User: The target is a leucine-rich repeat-containing N-terminal plant-type domain-containing protein from Mesangiospermae.

Target sequence: MEHVFKIGTSFPSGSLTYVDLSDNSFTSGIQQISVGTLERVVYLNLSHNLQEGQLPTSIEKLKALQSLDLSYNKFGFGLVEALANLSHLETLKLQRNQFTGRIPAEFLNLKNLKGLDLSDNLLVGEILAGKPLSDFPQSCFTGNTGLCGKPLSPCKS

Starting binder: MESLQKRLVRGTKGMSLRETIKYIIKEVPDADPQDLLDFLIILPALAFGASQEETEKIFEELWKER

Predicted starting complex, target first:
């Protein structure tokens, strides 16, 4: 019986569905992997890199994603609505970046979301009421001085 | 402990695109070629901004040489 050595650390099937390239010094490349044919990737961890610029809308092409961790990078500009098209997404970690703007209303469409962390960014505006956002504790939103609304302090009028 | 994916990245530090692909092919000689190609689409994109087409061409050349 031939033992097939797999690059993915957790997969007996031999398909690459688990990618952990965290804790490196990568500055770019998400657009290239987003537009590729990597539709089977379920887990993508690029945390603790030097990624910068705007998260590309082509991220939505990674249709099988259940877990996306881009925390501890230098991503900026707004959160793209395209993230809400990842219909299988269960965990989204974006903490410790430079994301700006409002939390997109489309995030209310993430029906499977059960883990979220948007803390320590430059987000602004009112956190929209409703599931799944209303299910997350204050710690998921802290460190965004421009954010207001439950579970954070009420917005000032 | 360091995962295989992270170990491979560390081993390719300072290499060119072609050297990186060659190294990874050599380091995991029993890998399924499709799984290996999928990883080589991801890593060279992150490390060099390489296109999928560029990576596939080099991979196919080097795979034939092994």
């Amino acid at each position: 019986m031939e033992h097939v050595f797999k690059i993915g650390t957790s997969f007996p099937s031999g398909s690459l569905t688990y990618v952990d390239l965290s804790d490196n010094s990568f500055t770019s490349g998400i657009q290239q992997i987003s537009v590729g044919t990597l539709e089977r990737v379920v887990y993508l961890n690029l945390s603790h890199n030097l990624q910068e610029g705007q998260l590309p809308t082509s991220i939505e092409k990674l249709k099988a994603l259940q877990s996306l961790d881009l925390s501890y990078n230098k991503f900026g500009f707004g959160l793209v609505e395209a993230l809400a098209n990842l219909s299988h997404l269960e965990t989204l970690k974006l903490q410790r970046n430079q994301f700006t703007g409002r939390i997109p209303a489309e995030f209310l469409n993430l029906k499977n979301l059960k883990g979220l962390d948007l803390s320590d960014n430059l987000l602004v505006g009112e956190i929209l009421a409703g599931k799944p956002l209303s299910d997350f504790p204050q710690s998921c939103f802290t460190g965004n001085t421009g954010l207001c609304g439950k579970p954070l302090s009420p917005c000032k009028s | 402990m360091e995962s295989l994916q992270k170990r491979l990245v560390r081993g390719t530090k300072g290499m060119s695109l072609r050297e990186t692909i060659k190294y990874i092919i050599k380091e995991v000689p029993d890998a399924d070629p499709q799984d290996l190609l999928d990883f080589l689409i991801i890593l060279p994109a992150l490390a060099f901004g390489a296109s999928q087409e560029e990576t596939e061409k080099i991979f196919e050349e080097l795979w034939k040489e092994r």

All structures and binding effects here are computed predictions, not measurements.

What is the expected binding outcome of Asp30→Leu, Asp35→Ile and Ala45→Leu in the binder?

Expert: Probably greatly diminished binding. Originally, loop residue Asp30 grazes target His3 to Phe5, while in helix 3 Asp35 skims target Gly14 to Leu16 and Ala45 rests against target Gln32. The candidate has no reliable placement, so the cost cannot be assigned to any one of these hydrophobic replacements.

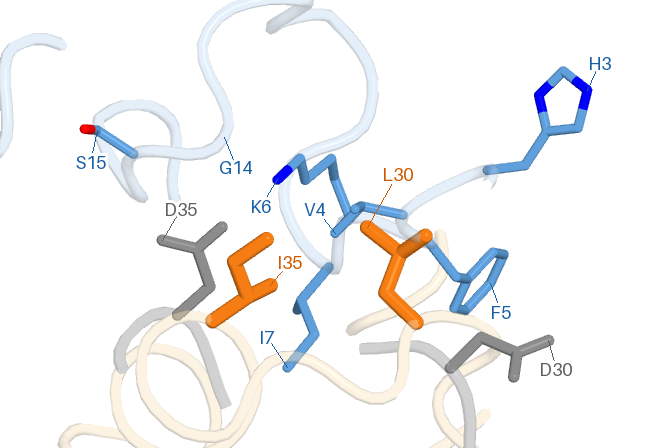
Asp35→Ile and Asp30→Leu laid onto the earlier pose near target Phe5, Ile7 and Ser15, with old side chains gray, new ones orange and target residues blue. Dashes in these pictures mark polar contacts in a single prediction; the text counts only contacts that most of the models share.

User: Summarise the binding consequence of Asp35→Glu with Ala45→Gly.

Expert: Reduced binding is predicted. The longer Glu35 reaches target Lys6 and Ile7 and hydrogen-bonds to the backbone of target Ile7 and Gly8. Gly45, however, only brushes target Gln32. Losing alanine's methyl group and helix preference may outweigh the new bonds, though neither mutation appears alone.

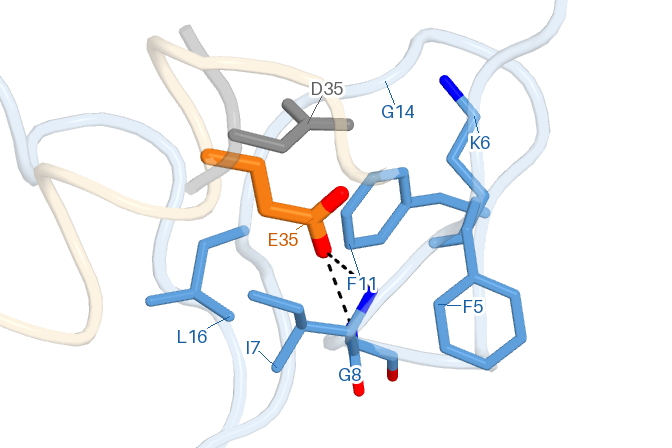
Asp35→Glu beside target Lys6, Ile7 and Gly8.

User: How does Leu46→Tyr look for binding?

Expert: Very poor; predicted binding deteriorates sharply. Leu46, in helix 3, nestles among target Leu21, Phe26, Gly29 and the target's own Leu46. With tyrosine, no dependable pose emerges. This hydrophobic patch probably suits leucine's shape better than a bulky aromatic ring.

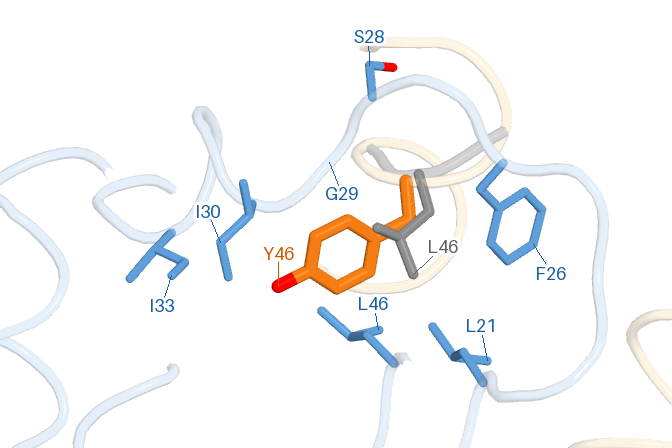
Leu46→Tyr among target Leu21, Phe26, Gly29 and Leu46.

User: Is binding lower or higher after Gln5→Tyr and Asp30→Phe?

Expert: Much lower, by prediction. Gln5, in helix 1, touches target Ile7 and hydrogen-bonds to the backbone of target Tyr18 and Asp20, whereas Asp30 is peripheral. The candidate cannot be placed with confidence. Losing an amide suited to pairing with a strand's backbone is a plausible cause, but Phe30 may contribute.

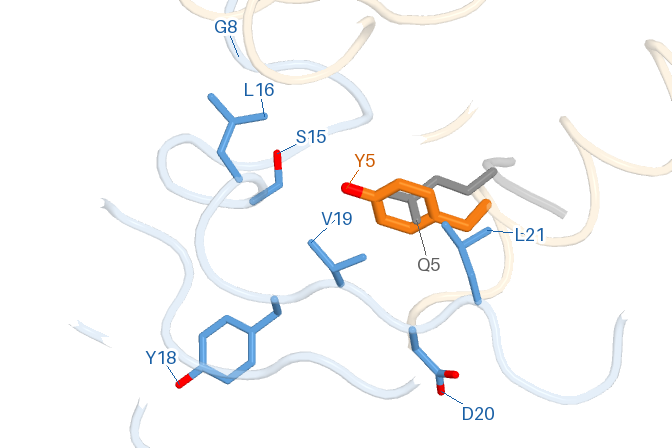
Gln5→Tyr near target Tyr18, Val19 and Asp20.

User: Give me a call on Asp35→Gly, Phe39→Val and Leu43→Gln: keep, cut, or indifferent?

Expert: Cut; modelled binding worsens greatly. In helix 3, Phe39 lies against target Ile7 and Leu21, and Leu43 against target Phe26. Shrinking one and making the other polar probably erodes the hydrophobic face, while Gly35 may loosen the helix. No convincing pose remains to confirm this.

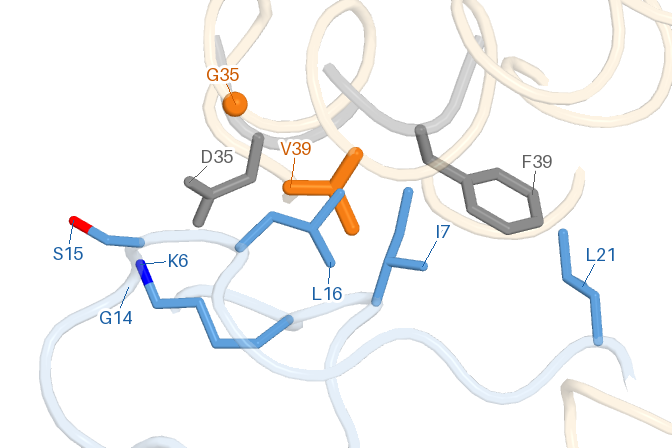
Phe39→Val and Asp35→Gly laid onto the earlier pose near target Ile7, Leu16 and Leu21.

User: What is the net effect of altering the working design, still the starting binder, with Met1→Pro and Gln34→Leu?

Expert: A predicted net gain, so this becomes the working design. Position 1 makes no lasting target contact either way. In helix 3, Gln34 has none either, but Leu34 meets target Pro12, a good nonpolar partner. The pose also moves and binder Phe39 leaves target Ile7, so the new contact may be only part of the explanation.

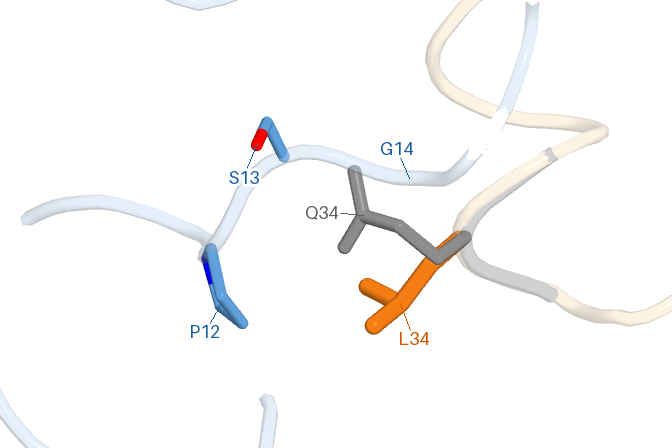
Gln34→Leu near target Pro12, Ser13 and Gly14, with the old binder laid onto the new pose.

User: What binding outcome should I expect from Gly49→Gln?

Expert: Probably improved binding, and the working design takes it on. Gly49, in the loop after helix 3, only grazes target Gln32. Glutamine hydrogen-bonds to target Ser28, and binder Lys6 gains contact with target Asp20. A polar side chain able to reach the serine likely helps secure this edge.

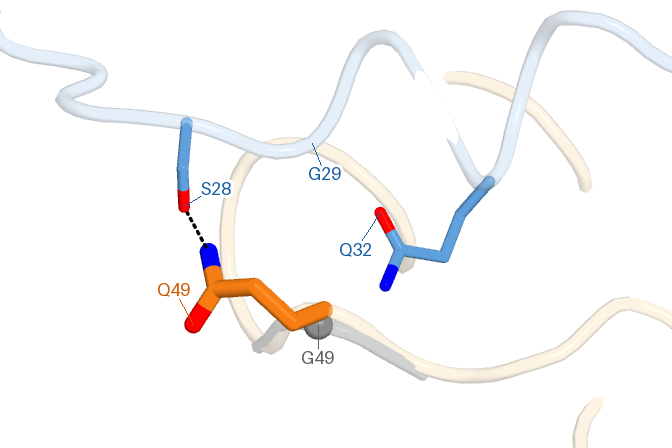
Gly49→Gln beside target Ser28, Gly29 and Gln32.

User: Summarise what Leu46→Phe with Glu56→Tyr does to binding.

Expert: Strongly reduced binding is predicted. Phe46 retains leucine's partners and also reaches target residues including Ile30, Ile33 and Gln51, but binder Leu43 loses target Phe26. In helix 4, Tyr56 touches target Phe11 just as glutamate does. Together with the Tyr46 result, this suggests that a ring fits poorly at 46 despite touching more, although Tyr56 may share the cost.

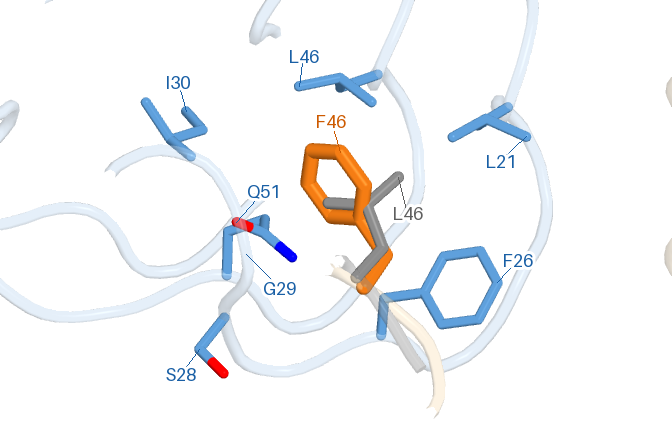
Leu46→Phe among target Leu21, Phe26, Ile30 and Gln51.

User: How do Glu56→Asp and Phe59→Tyr look?

Expert: Very poor; computed binding falls steeply. In helix 4, Asp56 trades target Phe11 for contact with target Ile7 and hydrogen bonds to the backbone there and at Gly8. Position 59 goes from skimming target Phe5 to leaning on Ile7. Meanwhile, binder Lys6 loses its salt bridge to target Asp23 and binder Asp35 releases target Ser15, losses that may outweigh the gains.

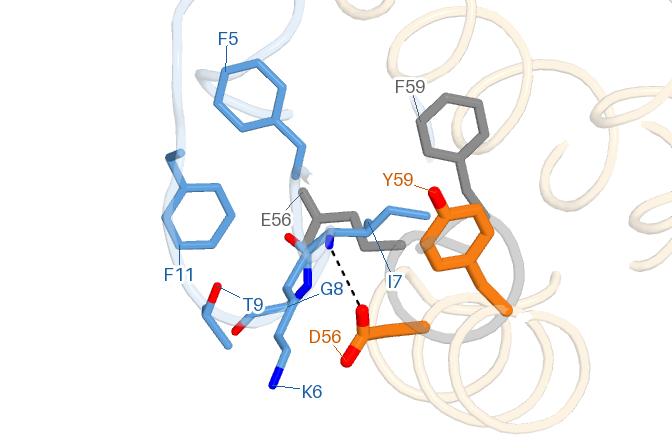
Glu56→Asp and Phe59→Tyr near target Phe5, Ile7, Gly8 and Phe11.

User: Is binding lower or higher with Ile42→Phe and Gln49→Gly?

Expert: Predicted to be far lower. In helix 3, Phe42 keeps isoleucine's contacts with target Val19, Ile33 and Leu38 and adds target Leu44. Gly49 still bonds to target Ser28, now through its own backbone, while binder Gln52 switches from target Thr37 to Ser34. Undoing the favorable Gln49 probably costs something, and the ring may crowd its site.

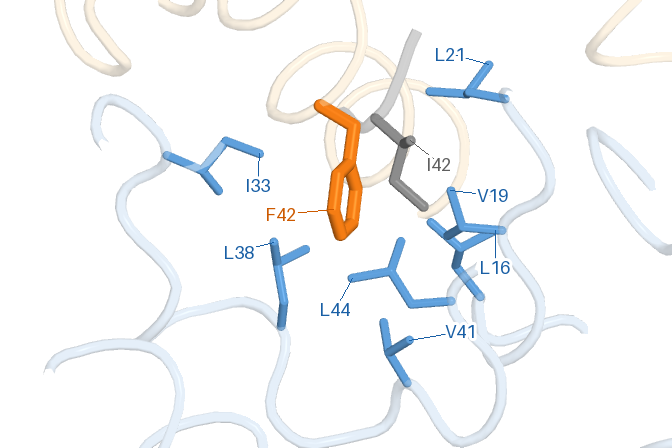
Ile42→Phe among target Val19, Ile33, Leu38 and Leu44.

User: Keep, cut, or indifferent on Val28→Ser, Ala45→Thr and Gln52→Glu?

Expert: Cut; expected binding is much worse. Loop position 28 has no persistent target contact either way, and Thr45 still meets target Gln32. In helix 4, Glu52 gives up glutamine's hydrogen bond to target Thr37. The binder shifts, its Val9 leaving target Phe26 and its Asp38 losing a bond to the backbone of target Leu16. The mutations' separate shares are unclear.

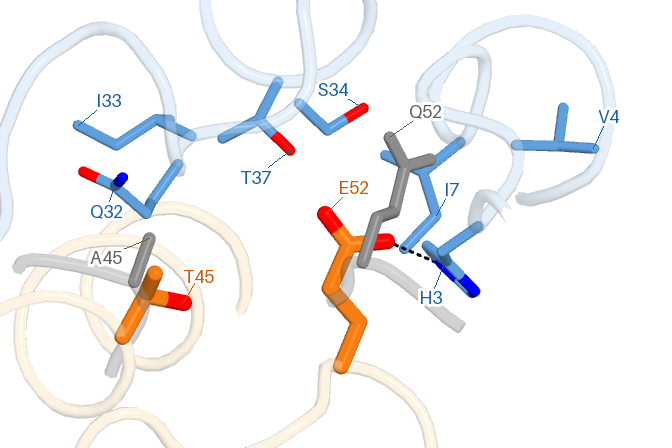
Ala45→Thr and Gln52→Glu near target Gln32, Ser34 and Thr37.

User: What is the net effect of Pro33→Tyr and Leu37→Val on the working design?

Expert: Essentially none is predicted, so the working design stays. In helix 3, position 33 swaps target Met1 for Val4, and Val37 adds target Phe5 and Pro12 to leucine's partner, Phe11. Binder Lys6, however, loses its salt bridges to target Asp20 and Asp23. Nonpolar gains and polar losses may roughly cancel.

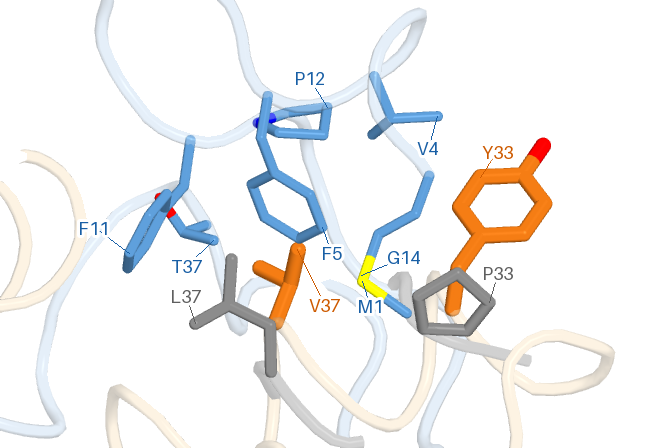
Leu37→Val and Pro33→Tyr near target Val4, Phe5, Phe11 and Pro12.

User: What is the expected outcome of Lys6→Glu, Asp38→Glu and Gln52→Asp?

Expert: Probably severely diminished binding, with no trustworthy pose. In the working design, Lys6 in helix 1 pairs with target Asp20 and Asp23, Asp38 in helix 3 bonds to the backbone of target Gly14 and Leu16, and Gln52 bonds to target Thr37. Glu6 would face like charges, a likely penalty, though the other mutations could also disrupt hydrogen bonds.

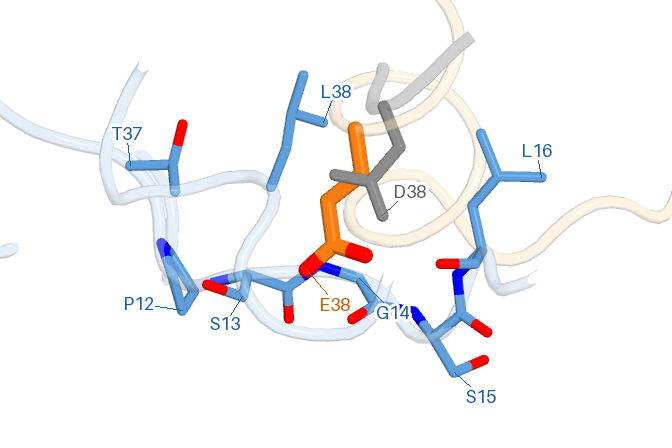
Asp38→Glu laid onto the earlier pose near target Gly14, Leu16 and Leu38.

User: Summarise the consequence of Gln5→Glu with Asp35→Asn.

Expert: Greatly reduced binding in the prediction. Glu5 touches target Leu21 but forfeits the bonds to the backbone of target Tyr18 and Asp20, perhaps because it lacks glutamine's hydrogen-bond donor. Asn35 loses aspartate's bond to the backbone of target Ser15. Binder Phe39 and Ile42 also lose hydrophobic contacts. Similar shapes apparently cannot substitute for the original polar chemistry.

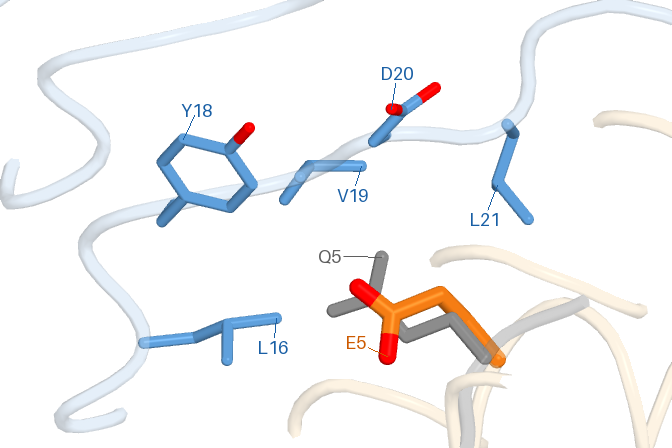
Gln5→Glu beside target Tyr18, Asp20 and Leu21.

User: How do Lys6→Tyr and Gln49→Leu look for binding?

Expert: Very poor; predicted binding drops heavily, and the placement is uncertain. Tyrosine lacks the charge Lys6 offers target Asp20 and Asp23, and leucine's side chain cannot hydrogen-bond to target Ser28 as Gln49 does. Either loss could matter.

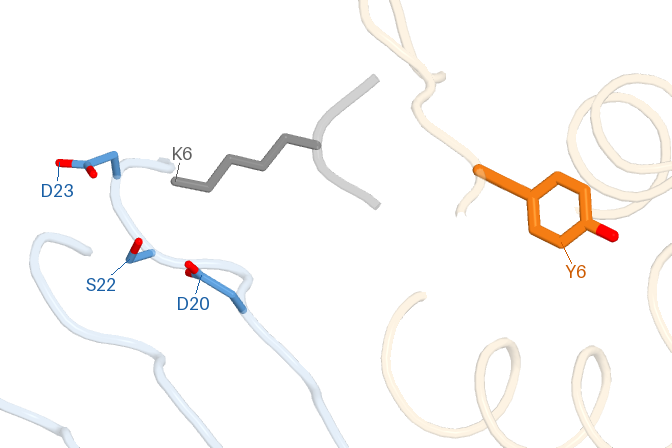
Lys6→Tyr laid onto the earlier pose near target Asp20, Ser22 and Asp23.

User: Is binding lower or higher after Gln52→Glu alone?

Expert: Much lower, as modelled. Glu52 still touches target Thr37 but no longer hydrogen-bonds to it, and binder Asp38 loses its hold on target Gly14 and Leu16. In this setting, the carboxylate seems to lack a partner to replace the amide's bond.

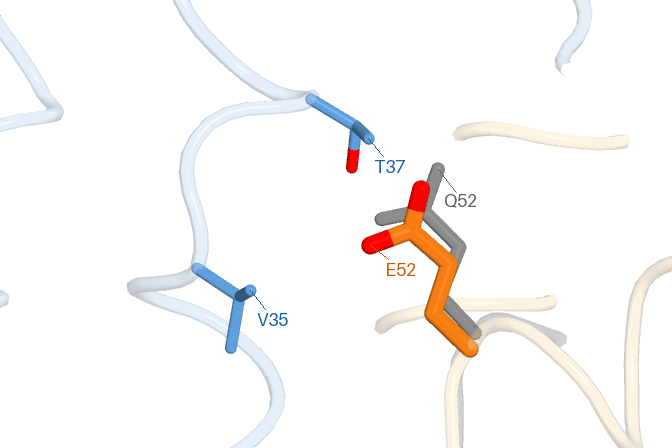
Gln52→Glu near target Val35 and Thr37.

User: What is your call on Pro44→Ala, Ala45→Thr and Gln52→Glu?

Expert: Keep; predicted binding improves. Position 44 has no stable target contact either way, but Thr45 adds target Ile33 to Gln32, and Glu52 hydrogen-bonds to target Ser34 instead of Thr37. The pose shifts, with binder Asp35 gaining a bond to the backbone of target Leu16 and binder Lys6 losing its salt bridge to target Asp20.

Thr45 and Glu52 are predicted to fare badly alongside Ser28, so context matters. Removing proline from helix 3 may let them settle differently, though Ala44 never appears alone.

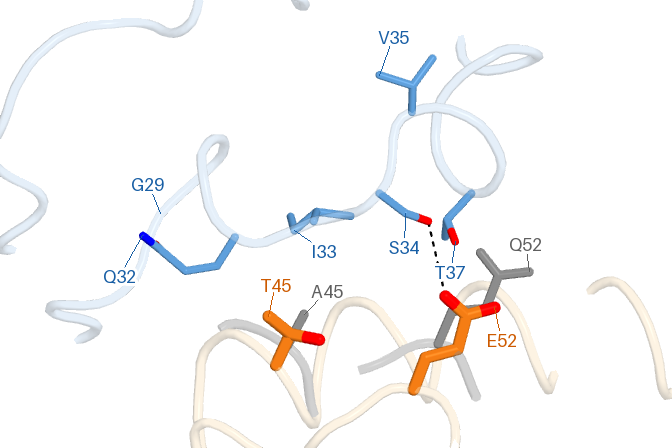
Ala45→Thr and Gln52→Glu near target Gln32, Ile33, Ser34 and Thr37.

User: Which design is best overall?

Expert: That last candidate, which carries Met1→Pro, Gln34→Leu, Pro44→Ala, Ala45→Thr, Gly49→Gln and Gln52→Glu. It is predicted to bind far better than the start, with a confidently modelled interface.

Final binder: PESLQKRLVRGTKGMSLRETIKYIIKEVPDADPLDLLDFLIILATLAFQASEEETEKIFEELWKER

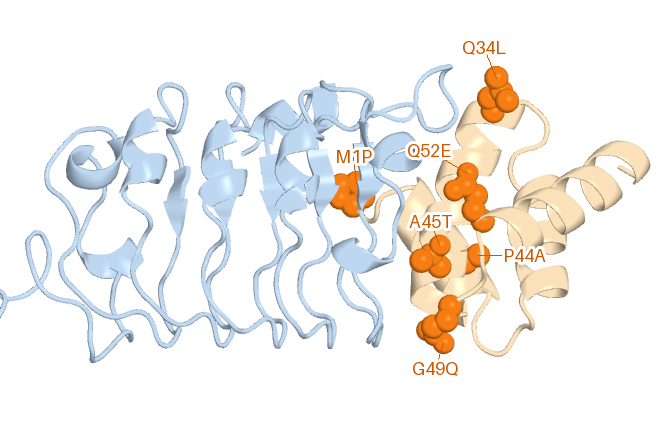
The final complex, with the target pale blue, the binder pale orange and side chains that differ from the start as orange spheres.

User: What does this target want from a binder?

Expert: The predictions favor a hydrophobic helix face bordered by well-matched polar groups. Binder Phe39, Ile42 and Leu46 cover target Leu16, Leu21, Phe26, Ile33 and Leu38, with an aromatic at 39 and branched aliphatic side chains at 42 and 46. Binder Leu4, Leu8 and Leu36 gather around target Phe11.

At the edges, they favor an amide at binder position 5 for the backbone of target Tyr18 and Asp20, and lysine at 6 near target Asp20 and Ser22. Binder Asp35 bonds to the backbone of target Gly14 to Leu16 and joins Asp38 in pairing with target Arg40. Binder Gln49, which reaches target Ser28, is the one predicted gain isolated by a single mutation. Glu52 is favored only in company with Ala44 and Thr45.

They argue against tyrosine at 46 and, less firmly because those mutations come in groups, against phenylalanine at 42 or 46, a smaller or more polar hydrophobic face, and replacing Gln5, Lys6 or Asp35.